Side-chain swaps in a minibinder against an Erysiphaceae protein

The target was an integrase and RNaseH domain-containing protein from Erysiphaceae.

Target sequence: MDDSRDIITHGLKGLKPLSQTNYIEWRDIIDDYLDSQNWEKYIKDGIPANASEELRAKLAKIAVALKTAAGSQRTYLLGLRTPKDILAKLEEVNGGSSKGTLSSLQRQFSTPDSSKSVDDVAAHISQLQAQIRGISIEDRQTELSKKDVSLRCYQEKYRTTVETLRIVASDFSFAQIVEKLRQAEFDSNKSPLETALQVNTNNPNGAGNKETRKCYYC

Starting binder sequence: HHDDDDDEDEEEFYNLAYAILDELIEDEDVSDDDMDDAFDYLKRKANEEDRRLLEELLRDLKRAENEEEKFDAMDDFFERLFDRHHHHH

Folding the sequences together gives this model.
């Protein structure tokens, strides 16, 4: 933390240019510097109308420095004059988290799209979990929440599998739940002939999916 | 040695200009002659169209009444420099 402040103190020219892969680290360095100067309020609330000439100059200097450190992303910053507006735009472009974003991420986490594959849903809710935790550890989603959301997502589509898994969910990890849902997805895509052939190698209770043609349309 | 080389040259000039101008604006001991010398150096590194932008910036820096106006002039210069580099010709 303290080493990054020395870099910023020299007008941000020691800070690595912003890239697609370093926004979180880049932004943490910027935020730490602004906090060390007690300027976080000017980023949050903007420049007060009665700001001193010295404060206005420092914020204008920071605005130019932020644009310089933004590298190729300067194209998004044309016309912006204040550190508040610049950082807000960069958050919009890079962060995936804005003022209303936590509520939107929680809504997305709670309502996954059952028309997507099990693997796509699992990856998406895990990504949303990480994003939510990054914004607020107090509002983070737990592994139990991921299990519940995954089962709810496929409750109608893979009813028998989900009802069985709900009985034993506390004993299974999220990955194990996903594996069972993946198997149900695979079984639902088999033709009646493939299901009949599989009965010769598995238990007879493995009835085939009548709706393989519907899966083909997906 | 393609479009990549042109982009690197433009970014190098942008960063060179920023480093020099940032130091000049904060140094209260910089004379008009020192300022003119720095801009002569930058003009030698710049292409012909960017030299006009540098001349406008120099006038704005000499007319500025405070540091905020100087940094705003830098912001305008770099924005125009970046915009020119993204529009062909």
């Amino acid at each position: 933390m303290d080493d990054s402040r020395d870099i910023i103190t020299h007008g941000l020219k020691g800070l690595k240019p912003l890239s697609q892969t370093n926004y979180i680290e880049w932004r943490d360095i910027i935020d730490d510097y602004l906090d060390s100067q007690n300027w976080e309020k000017y980023i949050k609330d903007g420049i007060p109308a009665n700001a001193s000439e010295e404060l206005r100059a420092k914020l204008a200097k920071i605005a130019v420095a932020l644009k310089t450190a933004a590298g190729s992303q300067r194209t998004y910053l044309l016309g912006l004059r204040t550190p508040k507006d610049i950082l807000a735009k960069l958050e919009e472009v890079n962060g995936g988290s804005s003022k209303g974003t936590l509520s939107s991420l929680q809504r997305q986490f709670s309502t996954p799209d059952s028309s997507k594959s099990v693997d796509d849903v699992a990856a998406h809710i895990s990504q949303l979990q990480a994003q939510i935790r990054g914004i607020s550890i107090e509002d983070r989603q737990t592994e139990l929440s991921k299990k519940d959301v995954s089962l709810r997502c496929y409750q109608e589509k893979y009813r028998t599998t989900v009802e069985t898994l709900r009985i034993v969910a506390s004993d299974f990890s999220f990955a194990q739940i996903v594996e069972k849902l993946r198997q149900a997805e695979f079984d639902s895509n088999k033709s009646p002939l493939e299901t009949a052939l599989q009965v010769n190698t598995n238990n007879p209770n493995g009835a085939g999916n009548k709706e393989t043609r519907k899966c083909y349309y997906c | 040695h393609h479009d990549d080389d042109d982009d690197e040259d433009e970014e190098e000039f942008y960063n060179l200009a920023y480093a020099i101008l940032d130091e000049l604006i904060e140094d209260e001991d910089v004379s008009d002659d020192d300022m003119d010398d720095a801009f002569d150096y930058l003009k030698r590194k710049a292409n012909e169209e960017d030299r006009r932008l540098l001349e406008e910036l120099l006038r704005d820096l000499k007319r500025a009444e405070n540091e905020e106006e100087k940094f705003d002039a830098m912001d305008d210069f770099f924005e125009r420099l970046f915009d020119r580099h993204h529009h062909h010709h």

All structures and binding effects here were model predictions, and experiments might show otherwise.

The first variant carried p.Glu26Asp + p.Glu67Gln + p.Met74Gln. Binder Glu26, in helix 1, had formed a salt bridge with target Lys61, while Glu67 and Met74, in helix 4, had grazed target Ala57 and Val64, respectively. Following these swaps, the target was predicted to be bound worse than by the starting design, which remained the template for further swaps. Asp26 kept the bridge and Gln74 rested against Val64, but helix 1 contacts shifted, and binder Glu11 lost its bridge to target Arg74. The shorter aspartate may have displaced that helix, though no swap was isolated.

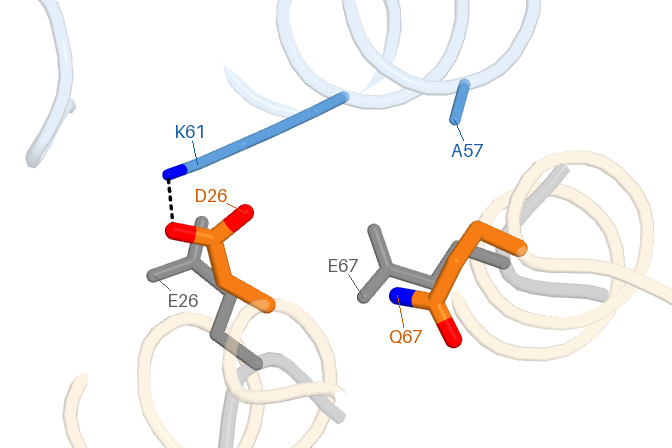
The p.Glu26Asp + p.Glu67Gln swaps beside target Ala57 and Lys61, with old side chains gray, new ones orange and target residues blue. The close-ups each come from a single predicted structure, whose polar contacts are dashed; a bond that most other predictions lack is treated as absent in the text.

Next came p.Tyr14Asn + p.Asp22Asn + p.Glu68Thr. Binder Tyr14 had lain against target Thr68 and Arg74, Asp22 had brushed target Lys61, and Glu68 had leaned on target Arg56. Predicted affinity, with the template as reference, decreased sharply. No reliable binding arrangement emerged. Losing an aromatic ring, or two negative charges near basic target residues, could have been responsible.

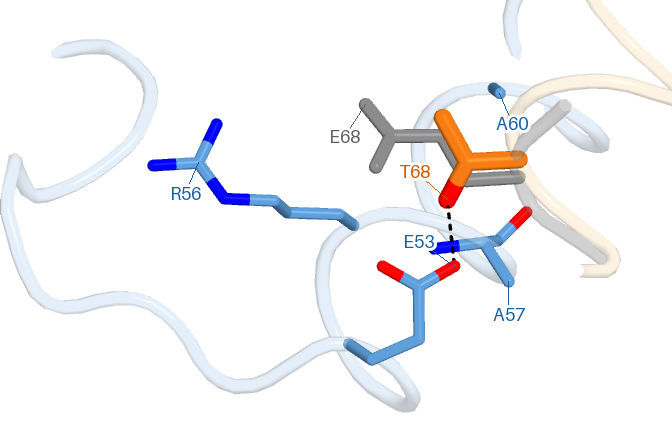
The p.Glu68Thr swap with target Glu53, Arg56, Ala57 and Ala60.

The swap p.Tyr18Ile replaced a helix 1 ring that had covered target Val64, Ala65 and Thr68. For this variant, computed affinity declined steeply. The binder could not be placed with confidence, suggesting that hydrophobicity alone was insufficient: short, branched isoleucine probably could not span this patch.

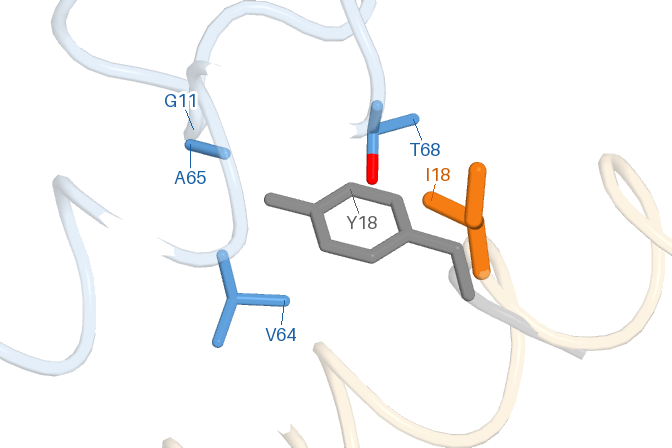
The p.Tyr18Ile swap, overlaid on the template's pose, with target Gly11, Val64, Ala65 and Thr68.

In helix 4, p.Phe71Asn replaced a ring that had rested on target Ala60 and Lys61. In the predictions, this variant looked like a far worse binder than the template. Its position on the target was uncertain. A small polar amide was presumably a poor partner for alanine's methyl group and lysine's hydrocarbon stem.

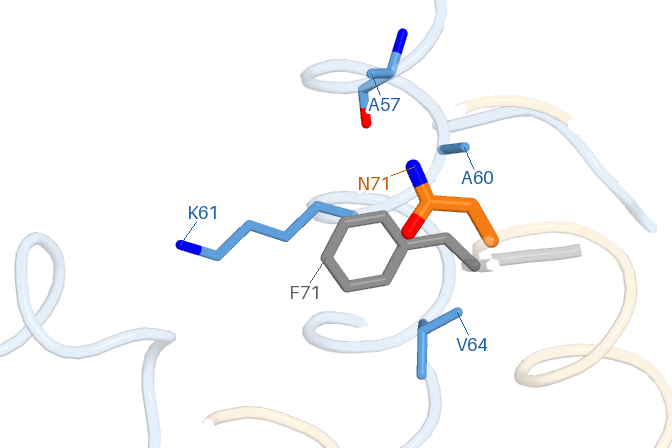
The p.Phe71Asn swap, overlaid on the template's pose, with target Ala57, Ala60, Lys61 and Val64.

The swap p.Glu26His changed only the glutamate paired with target Lys61. With it in place, the binder was predicted to underperform the template by a wide margin. No dependable complex was obtained. Histidine's rigid, mostly neutral ring may have fitted poorly where a flexible side chain had met the lysine.

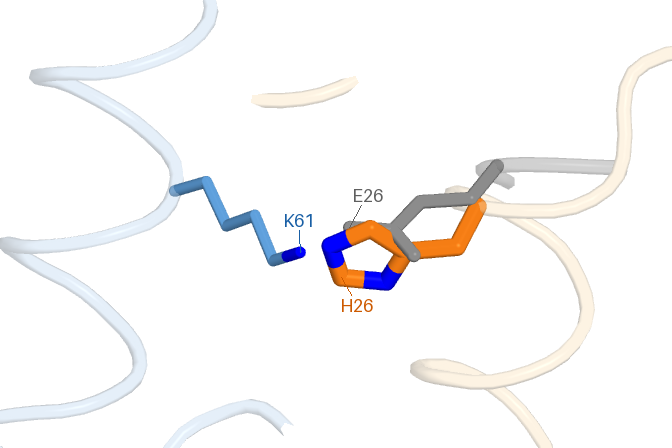
The p.Glu26His swap, overlaid on the template's pose, with target Lys61.

Another variant combined p.Ala19Glu + p.Glu26Ala + p.Met74Ser. Binder Ala19 had made no lasting target contact, Glu26 had paired with target Lys61, and Met74 had skimmed target Val64. Once these swaps were introduced, the design became a much weaker binder in the model, with no trustworthy placement. Alanine could offer the lysine no polar partner, but the other swaps may also have contributed.

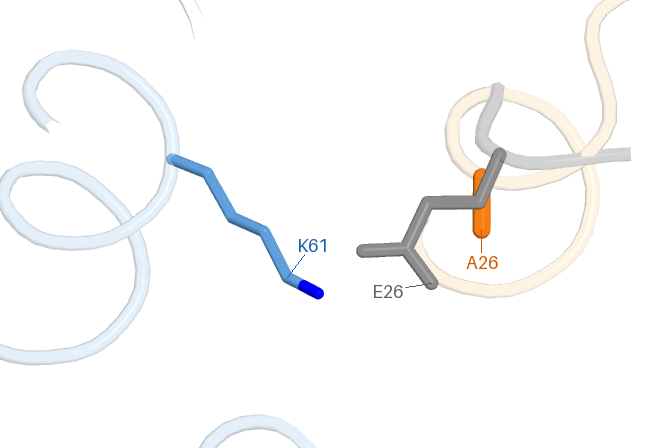
The p.Glu26Ala swap, overlaid on the template's pose, with target Lys61.

The swaps p.Glu11Pro + p.Glu67Phe + p.Phe71Leu altered, respectively, the binder's bridge to target Arg74, its light touch on target Ala57, and its packing against target Ala60 and Lys61. Following them, the target was expected to be bound far worse than by the template. The new contacts could not be established. Proline may have disturbed helix 1, or leucine covered less surface than the ring it replaced.

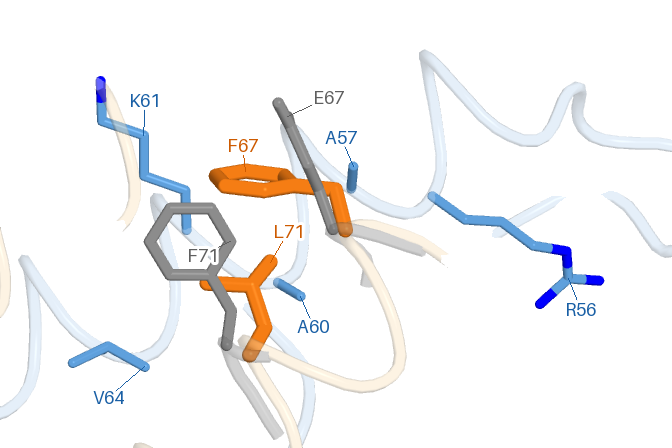
The p.Glu67Phe + p.Phe71Leu swaps, overlaid on the template's pose, with target Arg56, Ala57, Ala60, Lys61 and Val64.

With p.Phe71Asp, an acid replaced the ring lying on target Ala60 and Lys61. Modelled affinity, relative to the template, decreased greatly. No convincing pose was found. Despite the nearby lysine, this spot appeared to need nonpolar bulk more than a complementary charge.

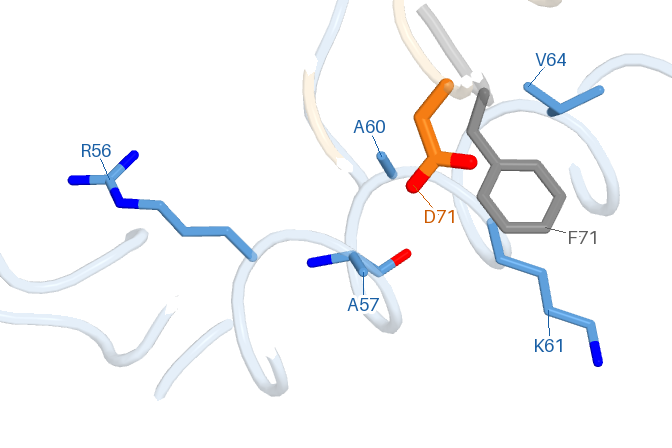
The p.Phe71Asp swap, overlaid on the template's pose, with target Arg56, Ala57, Ala60, Lys61 and Val64.

The next variant carried p.Asp5Glu + p.Asp72Tyr + p.Phe78Leu. Binder Asp5 had lacked a steady target partner, Asp72 had just reached target Ala60 and Arg81, and Phe78 had grazed target Val64. For this variant, predicted affinity improved, and it became the template. Tyr72 lay against Arg81, Leu78 brushed target Val64, Thr68 and Arg74, and Glu5 remained unengaged. Binder Glu68 gained a salt bridge to target Arg56, while binder Phe71 and Met74 settled onto Val64. Aromatic rings pack well against arginine, and a smaller residue at 78 may have let helix 4 sit closer, but no swap could be credited individually.

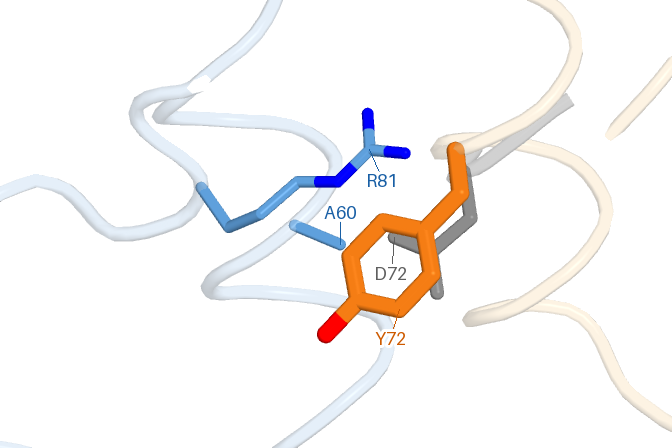
The p.Asp72Tyr swap with target Ala60 and Arg81.

This template then received p.Tyr14Ser + p.Glu26Gln + p.Asn66Arg. Binder Tyr14 had hydrogen-bonded to target Thr68 and Arg74, Glu26 had bridged to target Lys61, and loop residue Asn66 had skimmed target Glu53. In the predictions, the variant looked like a worse binder than the template. Ser14 held no lasting contact and binder Phe71 left target Val64, although Gln26 hydrogen-bonded to Lys61 and binder Glu67 gained a backbone hydrogen bond with Glu53. The missing ring at 14 was a plausible, unproven cause.

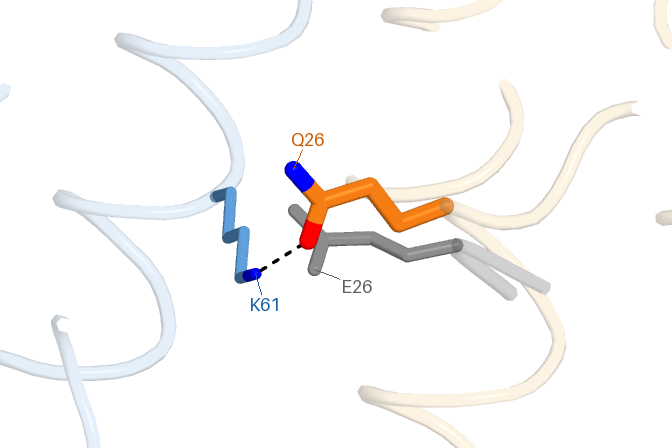
The p.Glu26Gln swap with target Lys61.

The swap p.Asp75Glu lengthened a helix 4 acid that had touched target Val64 and formed salt bridges with target Lys67, Arg74 and Arg81. With it in place, the binder matched the template in computed affinity, and the swap was not kept. Glu75 retained all but the Arg74 bridge, while binder Phe82 lost contact with target Ser72. The long, flexible basic side chains apparently accommodated either acid.

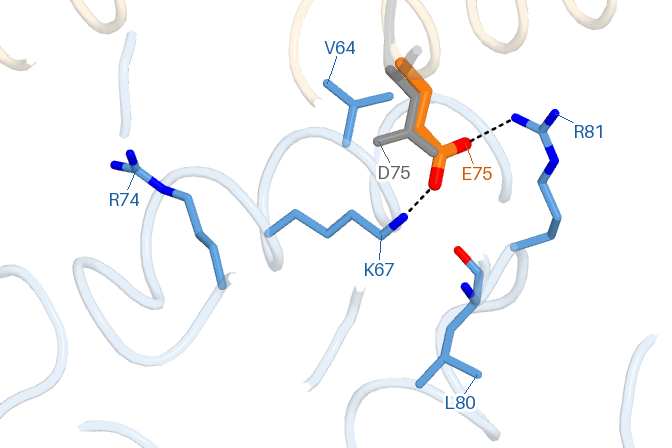
The p.Asp75Glu swap with target Val64, Lys67, Arg74, Leu80 and Arg81.

One turn along, p.Glu79Lys reversed a charge. Binder Glu79 had bridged to target Lys67, rested on target Leu78 and hydrogen-bonded to the backbone of target Gly79. Once lysine was introduced, the design became a weaker binder in the model. Only the Leu78 contact survived, probably because lysine kept a hydrocarbon stem but could neither accept the hydrogen bond nor pair with another positive charge.

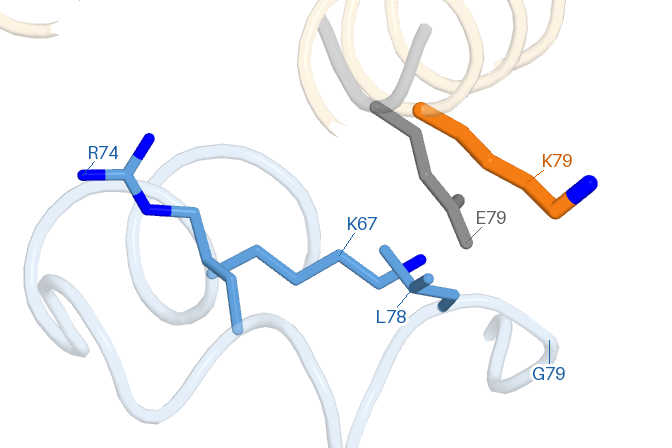
The p.Glu79Lys swap with target Lys67, Arg74, Leu78 and Gly79.

The swap p.Glu26Tyr revisited the binder's salt bridge to target Lys61. Following it, the target was predicted to be bound far worse than by the template. Tyr26 still touched the lysine, without the bridge. Binder Glu23 gained a bridge to target Lys13, but binder Tyr14 and Phe71 lost their packing against target Thr68 and Val64, respectively. As with histidine, a bulky ring here may have disturbed how the binder sat.

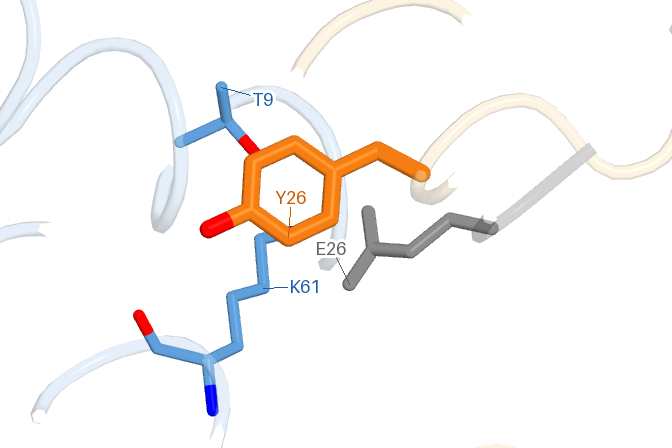
The p.Glu26Tyr swap with target Thr9 and Lys61.

With p.Glu79Asp, the binder acid contacting target Lys67, Leu78 and Gly79 was shortened by one carbon. Predicted affinity, with the template as reference, increased, and this variant became the new template. Asp79 kept all those contacts and added a salt bridge to target Arg74, although binder Tyr14 lost its packing against target Thr68. The shorter side chain seemed to hold its charge where both basic residues could reach it.

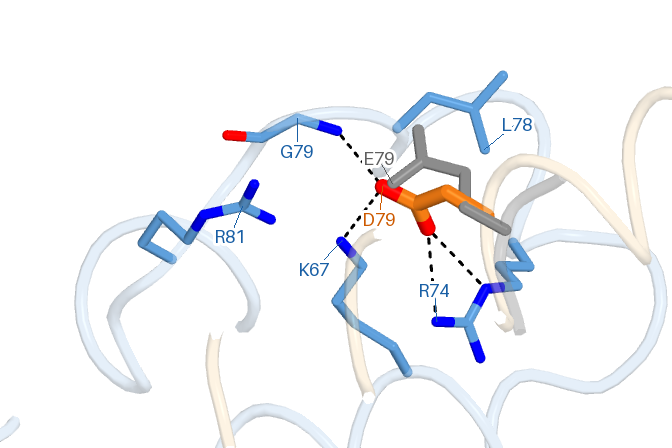
The p.Glu79Asp swap with target Lys67, Arg74, Leu78, Gly79 and Arg81.

The swap p.Tyr14Phe removed the hydroxyl from a binder residue that had hydrogen-bonded to target Arg74. For this variant, modelled affinity held steady, and the template was unchanged. Phe14 lay against Arg74 instead, and binder Asp22 gained a hydrogen bond to target His10. These contacts may have compensated, making the hydroxyl dispensable.

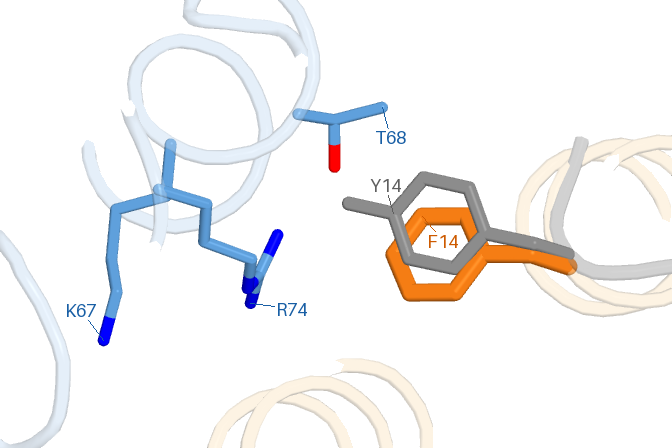
The p.Tyr14Phe swap with target Lys67, Thr68 and Arg74.

The swap p.Glu26Ser put a small polar residue in place of the acid paired with target Lys61. In the predictions, this variant looked like neither a better nor a worse binder than the template, which was retained. Ser26 hydrogen-bonded to the lysine, while binder Tyr14 and Glu67 gained packing against target Arg74 and Ala57, respectively. On this template at least, a compact hydrogen-bonding group apparently sufficed without a negative charge.

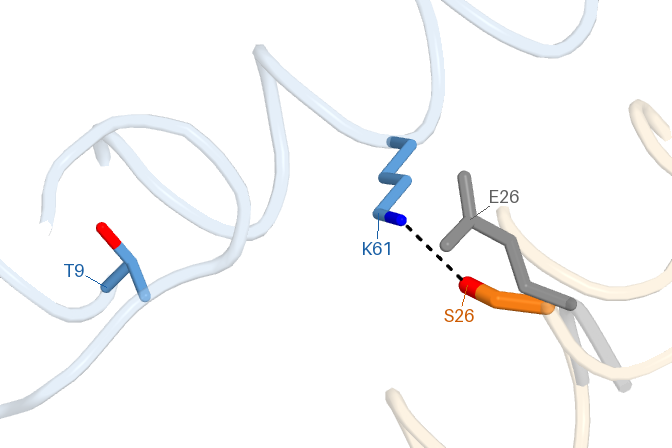
The p.Glu26Ser swap with target Thr9 and Lys61.

In helix 4, p.Phe82Thr replaced a ring that had covered target Ser72, Arg74 and Thr75. With threonine in place, the binder was predicted to match the template, and the swap was not carried forward. Thr82 touched target Arg74, Thr75 and Leu78. Target Arg74 traded its bonds with binder Tyr14 and Asp75 for a bridge to binder Glu11, and Tyr14 turned to target Thr68. Gains and losses probably balanced.

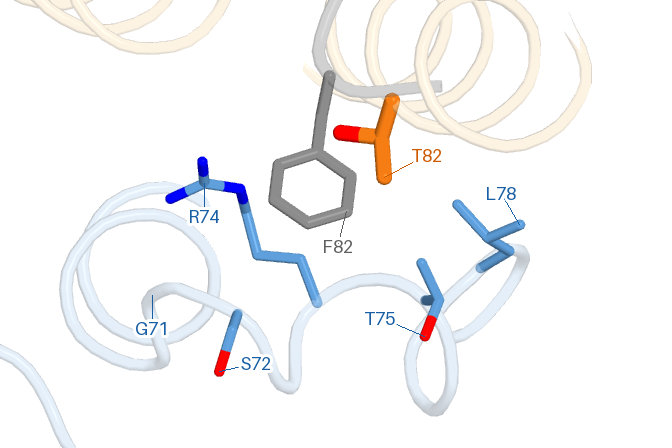
The p.Phe82Thr swap with target Gly71, Ser72, Arg74, Thr75 and Leu78.

The best design overall carried p.Asp5Glu + p.Asp72Tyr + p.Phe78Leu + p.Glu79Asp. It was predicted to bind far better than the starting design, with a confidently modelled interface.

Final binder sequence: HHDDEDDEDEEEFYNLAYAILDELIEDEDVSDDDMDDAFDYLKRKANEEDRRLLEELLRDLKRAENEEEKFYAMDDFLDRLFDRHHHHH

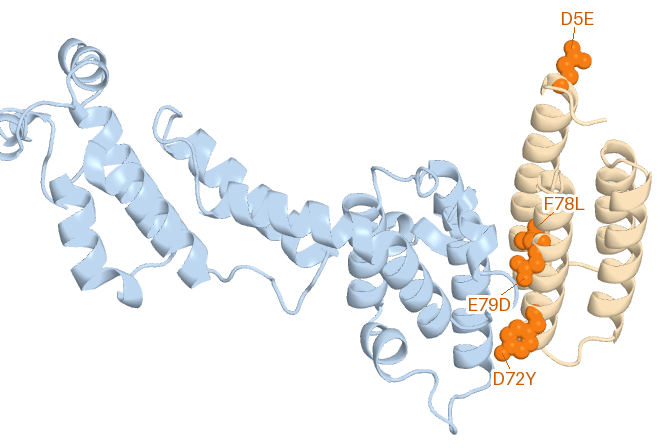
The whole final complex, with the target pale blue, the binder pale orange and side chains that differ from the start as orange spheres.

The predictions favored aromatic rings at binder positions 18 and 71, covering the target helix from Ala60 to Thr68, and acids at binder positions 75 and 79, facing target Lys67 and Arg74. Either acid served at 75, while aspartate was preferred at 79. Binder Tyr72, against target Arg81, and binder Leu78 were favored only as part of a combined change. Elsewhere on the binder, position 14 accepted tyrosine or phenylalanine, 82 accepted phenylalanine or threonine, and 26 suited glutamate or serine as a polar partner for target Lys61. The choices to avoid, by these predictions, were isoleucine at 18, small polar or acidic residues at 71, rings at 26 and a positive charge at 79.